# Shaping a minibinder against SscA

A tyrosine stands on one helix of SscA, a secretion system chaperone from Enterobacterales, in a site that mixes nonpolar side chains with charged ones. The binder is a helical protein of 89 residues. All structures and binding changes here are computed predictions, not laboratory observations.

Target: MNIQPSDAVTNFMRRGGSLQMLAKMDPQDLALVYEYTVQLCQGGEYDGAKRLLNLLVRLDHWNFSYWLTLGLCYQQTADFHQAIYCFSRAGQIQLDDPRPACSAGECYLACGNTDYAEKAFRRALSWCNSHPQWVQEQLQAERGLAALLLEVPHV

Starting binder: EDDDIDEDDFRKELRKFLEEQNDEFEEFLEDEGEDDAERLKAIKRLFRKFAKVIKFFQKNGKDNKSDFKEEMDKLIDEMLKILEKLFDV

Folding the sequences together gives this model.
Amino acid sequence: MNIQPSDAVTNFMRRGGSLQMLAKMDPQDLALVYEYTVQLCQGGEYDGAKRLLNLLVRLDHWNFSYWLTLGLCYQQTADFHQAIYCFSRAGQIQLDDPRPACSAGECYLACGNTDYAEKAFRRALSWCNSHPQWVQEQLQAERGLAALLLEVPHV
Amino acid sequence: EDDDIDEDDFRKELRKFLEEQNDEFEEFLEDEGEDDAERLKAIKRLFRKFAKVIKFFQKNGKDNKSDFKEEMDKLIDEMLKILEKLFDV
């Protein structure tokens, strides 16, 4: 059979499919591995968690939590460009969630990109919209904006 | 009688278990002519084994975390190789 699987698989992936769906993987196995990565992150084992999360995002590239957690692990190891990429992917999956923008803002600050840091923190605040569930993200973004005012480069 | 496994015997059995999984994985990688459907089946099977290894270590291997981490890294590498072959790169 002369199927061109990369083309068909690529189109399936673009249309909202994921490799774990195509392979009919057991969701319980994915959840087990992800729970283990969370334990690794909580224990400060970021390099191991990053490797596992890189596997998980390849198996389910539409999973918000995989991308968000992978970005946080990159941030913790000062891999800010990779972290920002992961947060961009997470933000595309859940548009109204302030967490990716908050964390991207911190990464932009660490990179010295004050313009993008400000934009990211303001985006996070717009989604927080004073909802109680986002109090921590709101405080994080407000502190980030305050830090930009204190660190404004020379006029 | 008493099946008490000391730490040395546990590490030997763990190493043997992981080597058996790795040998099956390497035999799959050398298989010629497999299509993407067979690779997807292998990814599913290998990921199931990976989940079982994690569960085994969480239950039995908490005091041997450095050896566990090294073996987990090897398993991750092998699965990523399969995924790379699946995408034809």

Each step mutates the incumbent, the best design so far. Mutated positions belong to the binder, and the residues they contact belong to the target.

## Step 1

Do K to M at position 44, I to E at 54 and I to Y at 76 strengthen the binder's hold? K44 hydrogen-bonds to the K24 backbone and touches M25, I54 rests on V33 and Y36, and I76 meets R51 and L52.

No, predicted binding is far weaker, and no reliable pose emerges. A charge on a nonpolar patch, a lost hydrogen bond or added bulk could each be responsible.

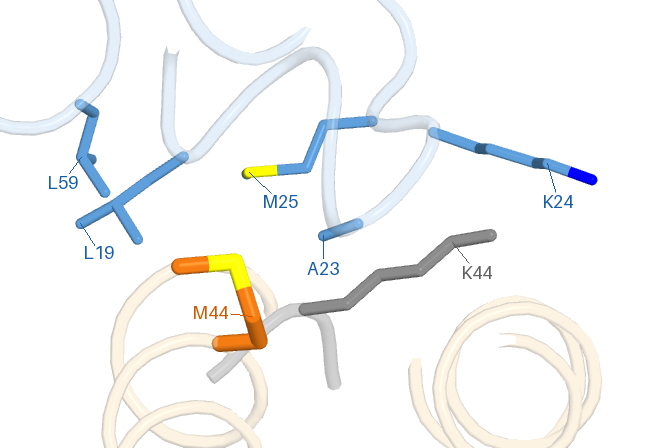
K to M at 44 near target K24 and M25, with the old side chain gray, the new one orange and the target's residues blue. Each close-up shows one of several predicted models, with close polar atoms joined by dashes; the discussion ignores those that don't recur across predictions.

## Step 2

How does binding shift, if at all, with L to A at position 40 and F to D at 87? L40 lies against L19, L22 and A23, while F87 only grazes V9, L19 and R58.

Predicted binding barely moves, and the incumbent stays. In a shifted pose, A40 keeps only A23 and D87 forms a salt bridge with R58, which may offset the lost packing.

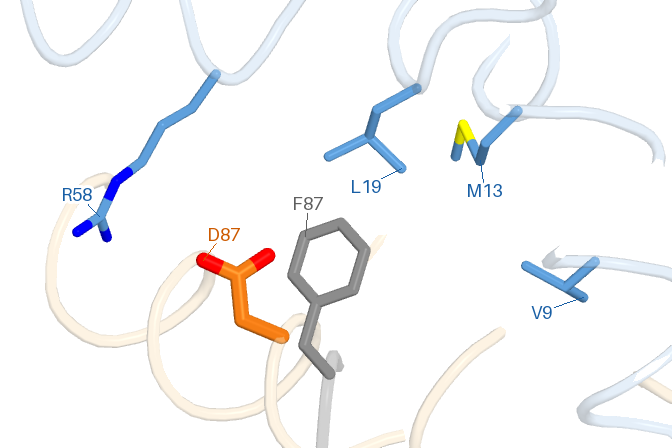
F to D at 87, with target V9, M13, L19 and R58.

## Step 3

Would A to H at position 51 with I to G at 54 bind better or worse? Both sit in helix 2, A51 against D29 and I54 against V33 and Y36.

Far worse, the model predicts, with no dependable pose. Histidine may crowd a tight spot, while glycine removes a nonpolar side chain and tends to destabilize helices.

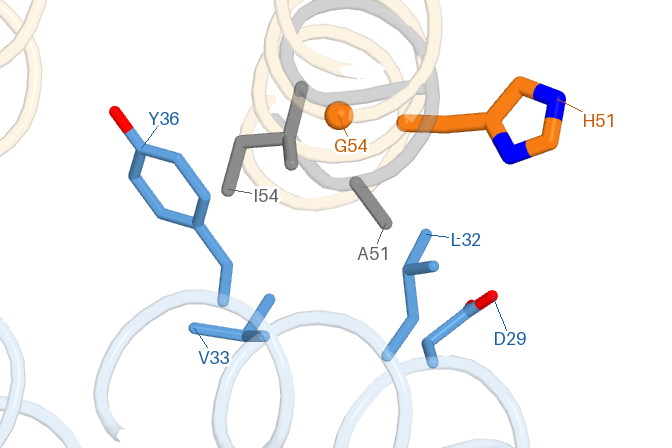
A to H at 51 and I to G at 54, laid onto the earlier pose, with target D29, L32, V33 and Y36.

## Step 4

Do Q to F at position 58 and D to R at 73 weaken binding? Q58 touches Y36 and hydrogen-bonds to Q39. D73, in helix 3, holds R51 through a salt bridge and a backbone hydrogen bond.

No, they strengthen predicted binding, and both carry forward. F58 lies against E35, Y36 and Q39, and R73 pairs with E45. The binder's F57 and I76 also reach Y36. Fuller enclosure of the tyrosine may help, though the new charge pair could matter too.

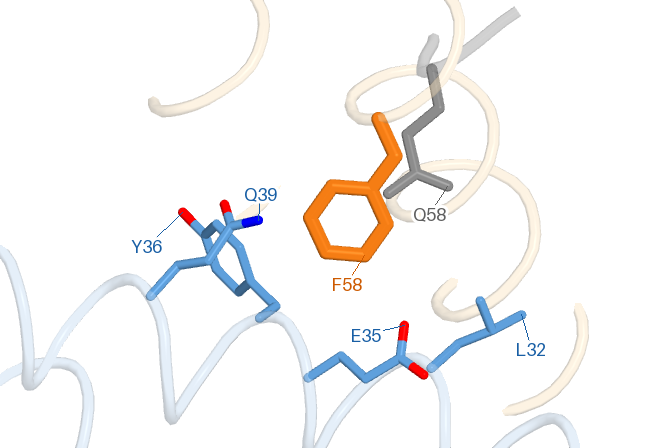
Q to F at 58, with the old binder laid onto the new pose, near target L32, E35, Y36 and Q39.

## Step 5

Do D to N at position 4 and F to V at 57 improve or worsen binding? D4, in helix 1, has no lasting target contact, and F57 leans on Y36.

They worsen it in the model. Neither new residue holds a contact. Valine is probably too short to reach the tyrosine, although the effect at position 4 cannot be separated out.

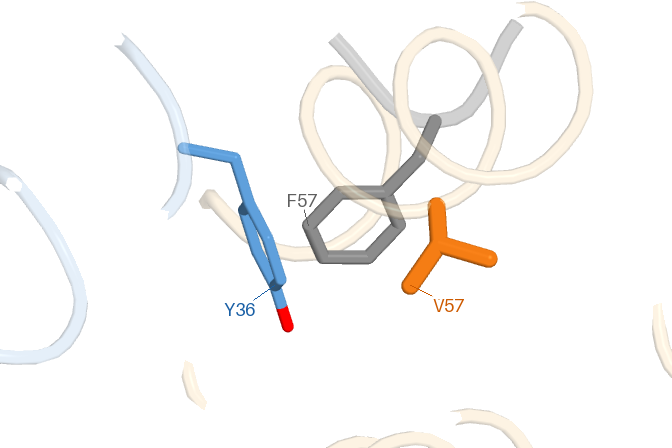
F to V at 57, beside target Y36.

## Step 6

Are K to R at position 81 and D to R at 88 expected to increase affinity? K81 brushes R51, and D88, in the tail, brushes M1 and N2.

No change is expected, so the incumbent stands. R81 sits near the like-charged R51, and R88 finds no steady partner. Both positions seem peripheral.

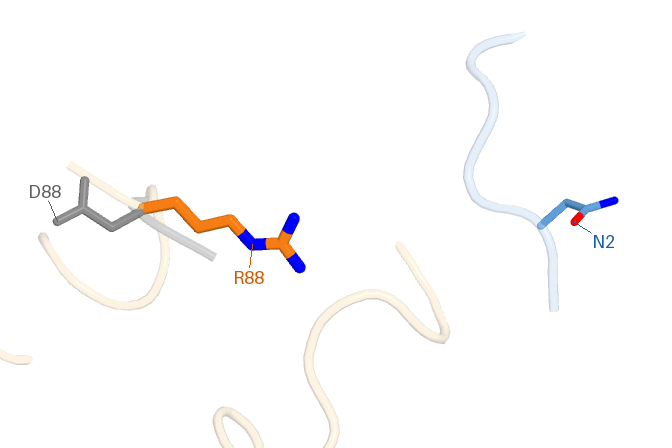
D to R at 88, near target N2.

## Step 7

Do L to E at position 40 and L to F at 80 tighten the hold? L40 covers L19, L22 and A23, and L80 contacts R51, L52 and L55.

No, modelled binding falls sharply. The pose shifts, leaving E40 skimming M21 and K24. F80 reaches V33, L52 and L55, while the binder's F50 loses V33 and L52. Glutamate probably suits the leucine patch poorly, and the new ring may displace its neighbor.

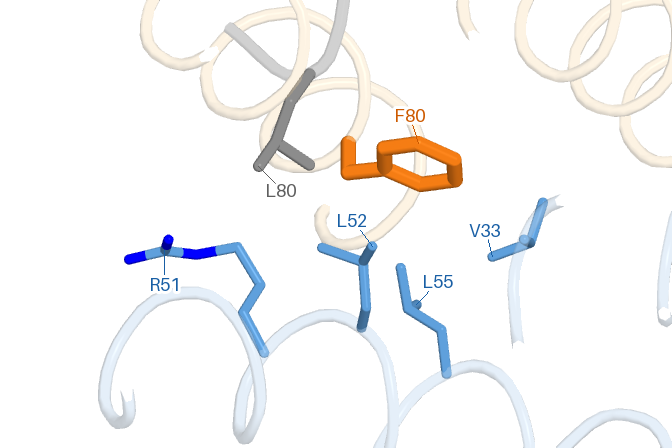
L to F at 80, among target V33, R51, L52 and L55.

## Step 8

Which way does binding move with R to K at position 48 and V to A at 53? R48 forms salt bridges with D26 and D29, and V53 makes no regular target contact.

Upward, by prediction, and this variant becomes the incumbent. K48 keeps both bridges, and A53 stays off the target. As the pose shifts, the binder's K69 takes over E45 from R73, while F57 and I76 leave Y36. These contacts do not clearly explain the gain.

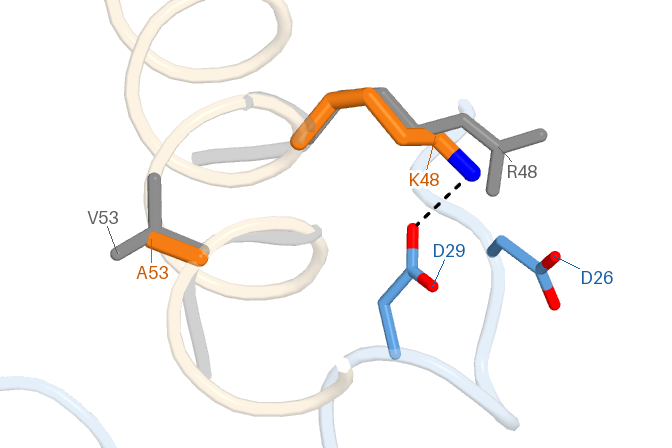
R to K at 48 and V to A at 53, with target D26 and D29.

## Step 9

Would A to W at position 51 with I to L at 54 bind better or worse than the incumbent? A51 still faces D29, and I54 faces V33 and Y36.

The prediction is far worse, without a trustworthy pose. Tryptophan, like histidine, may not fit at 51. Position 54 changes in both variants, however, so its shape could also matter.

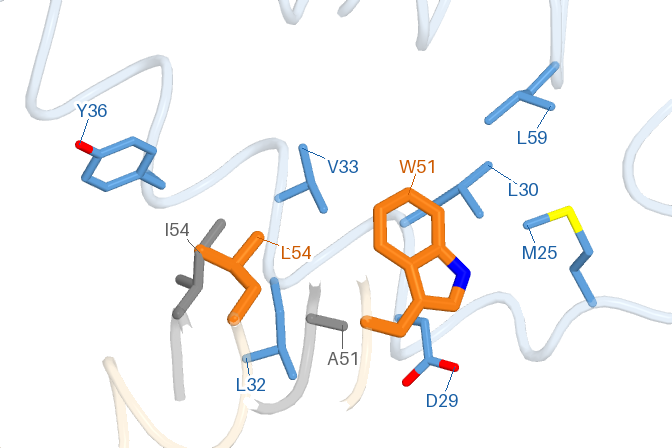
A to W at 51 and I to L at 54, near target D29, L32, V33 and Y36.

## Step 10

Does F to L at positions 17 and 28, with F to K at 87, weaken binding? F17 grazes the target's R15, F28 rests on P5, and F87 now lies on V9 and L22.

Yes, predicted binding weakens. The pose moves, and none of the replacements keeps a steady contact. The tail picks up S6 and L19 through other residues, apparently too little to replace the aromatic packing.

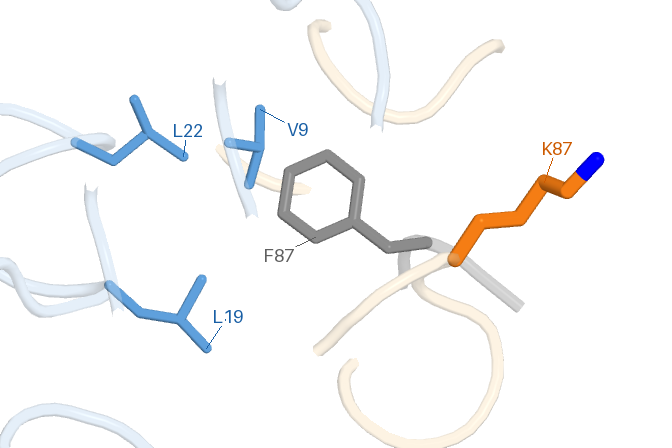
F to K at 87, with target V9, L19 and L22.

## Step 11

Are R to A at position 15 and D to S at 77 a help or a hindrance? The binder's R15 has no stable target contact, while D77 forms a salt bridge with R51.

A hindrance to computed binding. A15 remains out of contact, and S77 hardly reaches R51. Losing the charge pair is the likeliest cause.

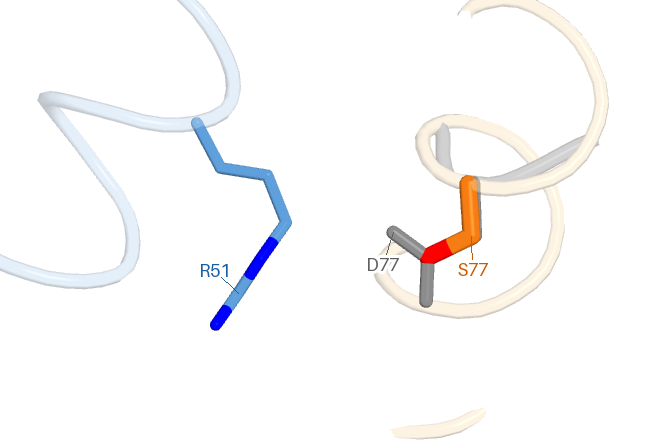
D to S at 77, beside target R51.

## Step 12

Should affinity rise with K to R at position 44, F to A at 47 and K to Q at 55? K44 touches M25 and bonds to the K24 backbone. F47 spans M25, D29, L30, V33, L55, L56 and L59, and K55 meets L32.

Yes, a rise is expected, and all three carry forward. R44 lies along A23, K24 and M25, A47 keeps only M25, and Q55 retains L32. The binder's I43 gains A23, K65 gains E45 and M72 gains Y36. Removing the ring may let the helices settle better, but no mutation is tested alone.

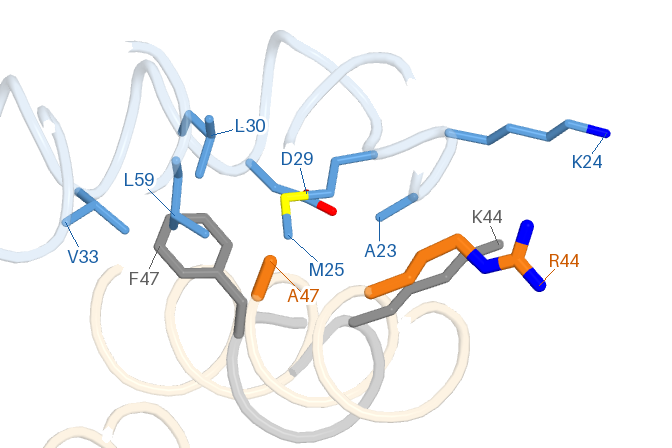
F to A at 47 and K to R at 44, near target A23, K24, M25, D29, L30, V33 and L59.

## Step 13

Do A to L at position 47 and G to Q at 61 strengthen binding? A47 touches M25, and G61 sits in a loop with no firm target contact.

No, predicted binding gets weaker. L47 reaches M25, D29 and L30, and Q61 hydrogen-bonds to Q39, but the pose shifts and contacts with P5, L22 and A23 are lost elsewhere. Bulk at 47 may disturb the fit, or the loop may need glycine's flexibility.

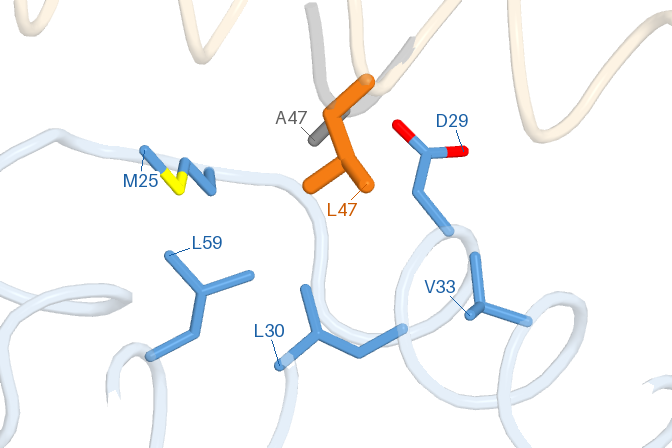
A to L at 47, with target M25, D29, L30, V33 and L59.

## Step 14

What happens to binding with F to N at position 28 and E to D at 32? In helix 1, F28 rests on P5 and E32 just brushes it.

It shifts downward in the model. The binder repositions, and neither replacement holds a contact. Aromatic rings pack well against proline, so losing F28 plausibly matters.

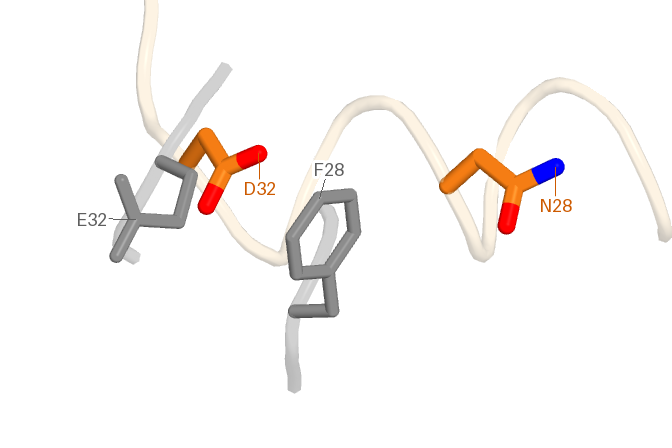
F to N at 28 and E to D at 32, with the old binder laid onto the new pose and no target residue close enough to draw.

## Step 15

Would Q to S at position 21, G to Q at 61 and F to L at 87 bind better or worse? Q21 and G61 lack steady contacts, while F87 covers V9, L19 and L22.

Much worse, by prediction. S21 and Q61 hold no contact, and L87 moves to R58. In the shifted pose, the binder's F28 leaves P5 and F50 leaves L52. Vacating the nonpolar patch may contribute, but aspartate at 87 is tolerated in step 2, so the loop glycine is also a suspect.

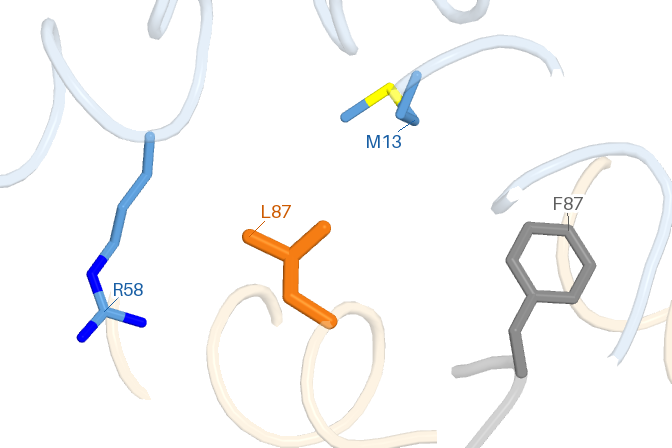
F to L at 87, with the old binder laid onto the new pose, near target M13 and R58.

## The resulting design

The best design comes from step 12 and carries the mutations of steps 4, 8 and 12. It is predicted to bind far better than the start, with a confidently modelled interface.

Final binder: EDDDIDEDDFRKELRKFLEEQNDEFEEFLEDEGEDDAERLKAIRRLAKKFAKAIQFFFKNGKDNKSDFKEEMRKLIDEMLKILEKLFDV

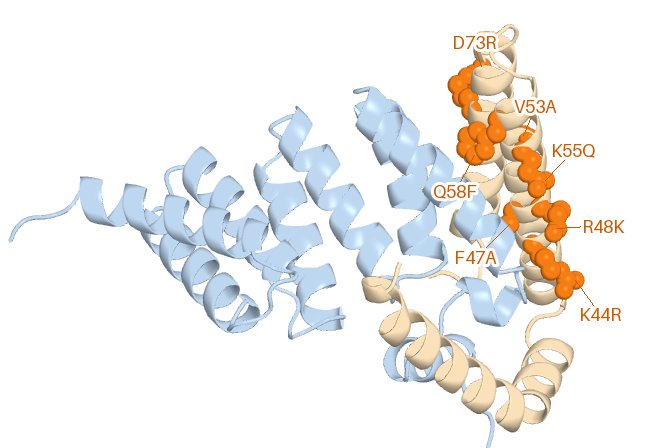
The final complex, with the target pale blue, the binder pale orange and the side chains that differ from the start as orange spheres.

## What the target wants

The predictions favor nonpolar side chains around the target's Y36, supplied by binder I54, F57, F58, F68 and M72. Binder F50, I76, M79 and L80 cover the neighboring V33, L52 and L55, while L40, F87 and F28 meet the patch running from L22 to P5.

They also favor complementary charges: binder K48 for D26 and D29, D77 for R51, and K65 and K69 for E45.

Alanine suits positions 47 and 51 in the best design, and glycine suits 61. The models argue against bulk at 51, acids at 40 or 54, and stripping rings from 28 or 57. Because the mutations come in groups, each of these preferences remains an inference.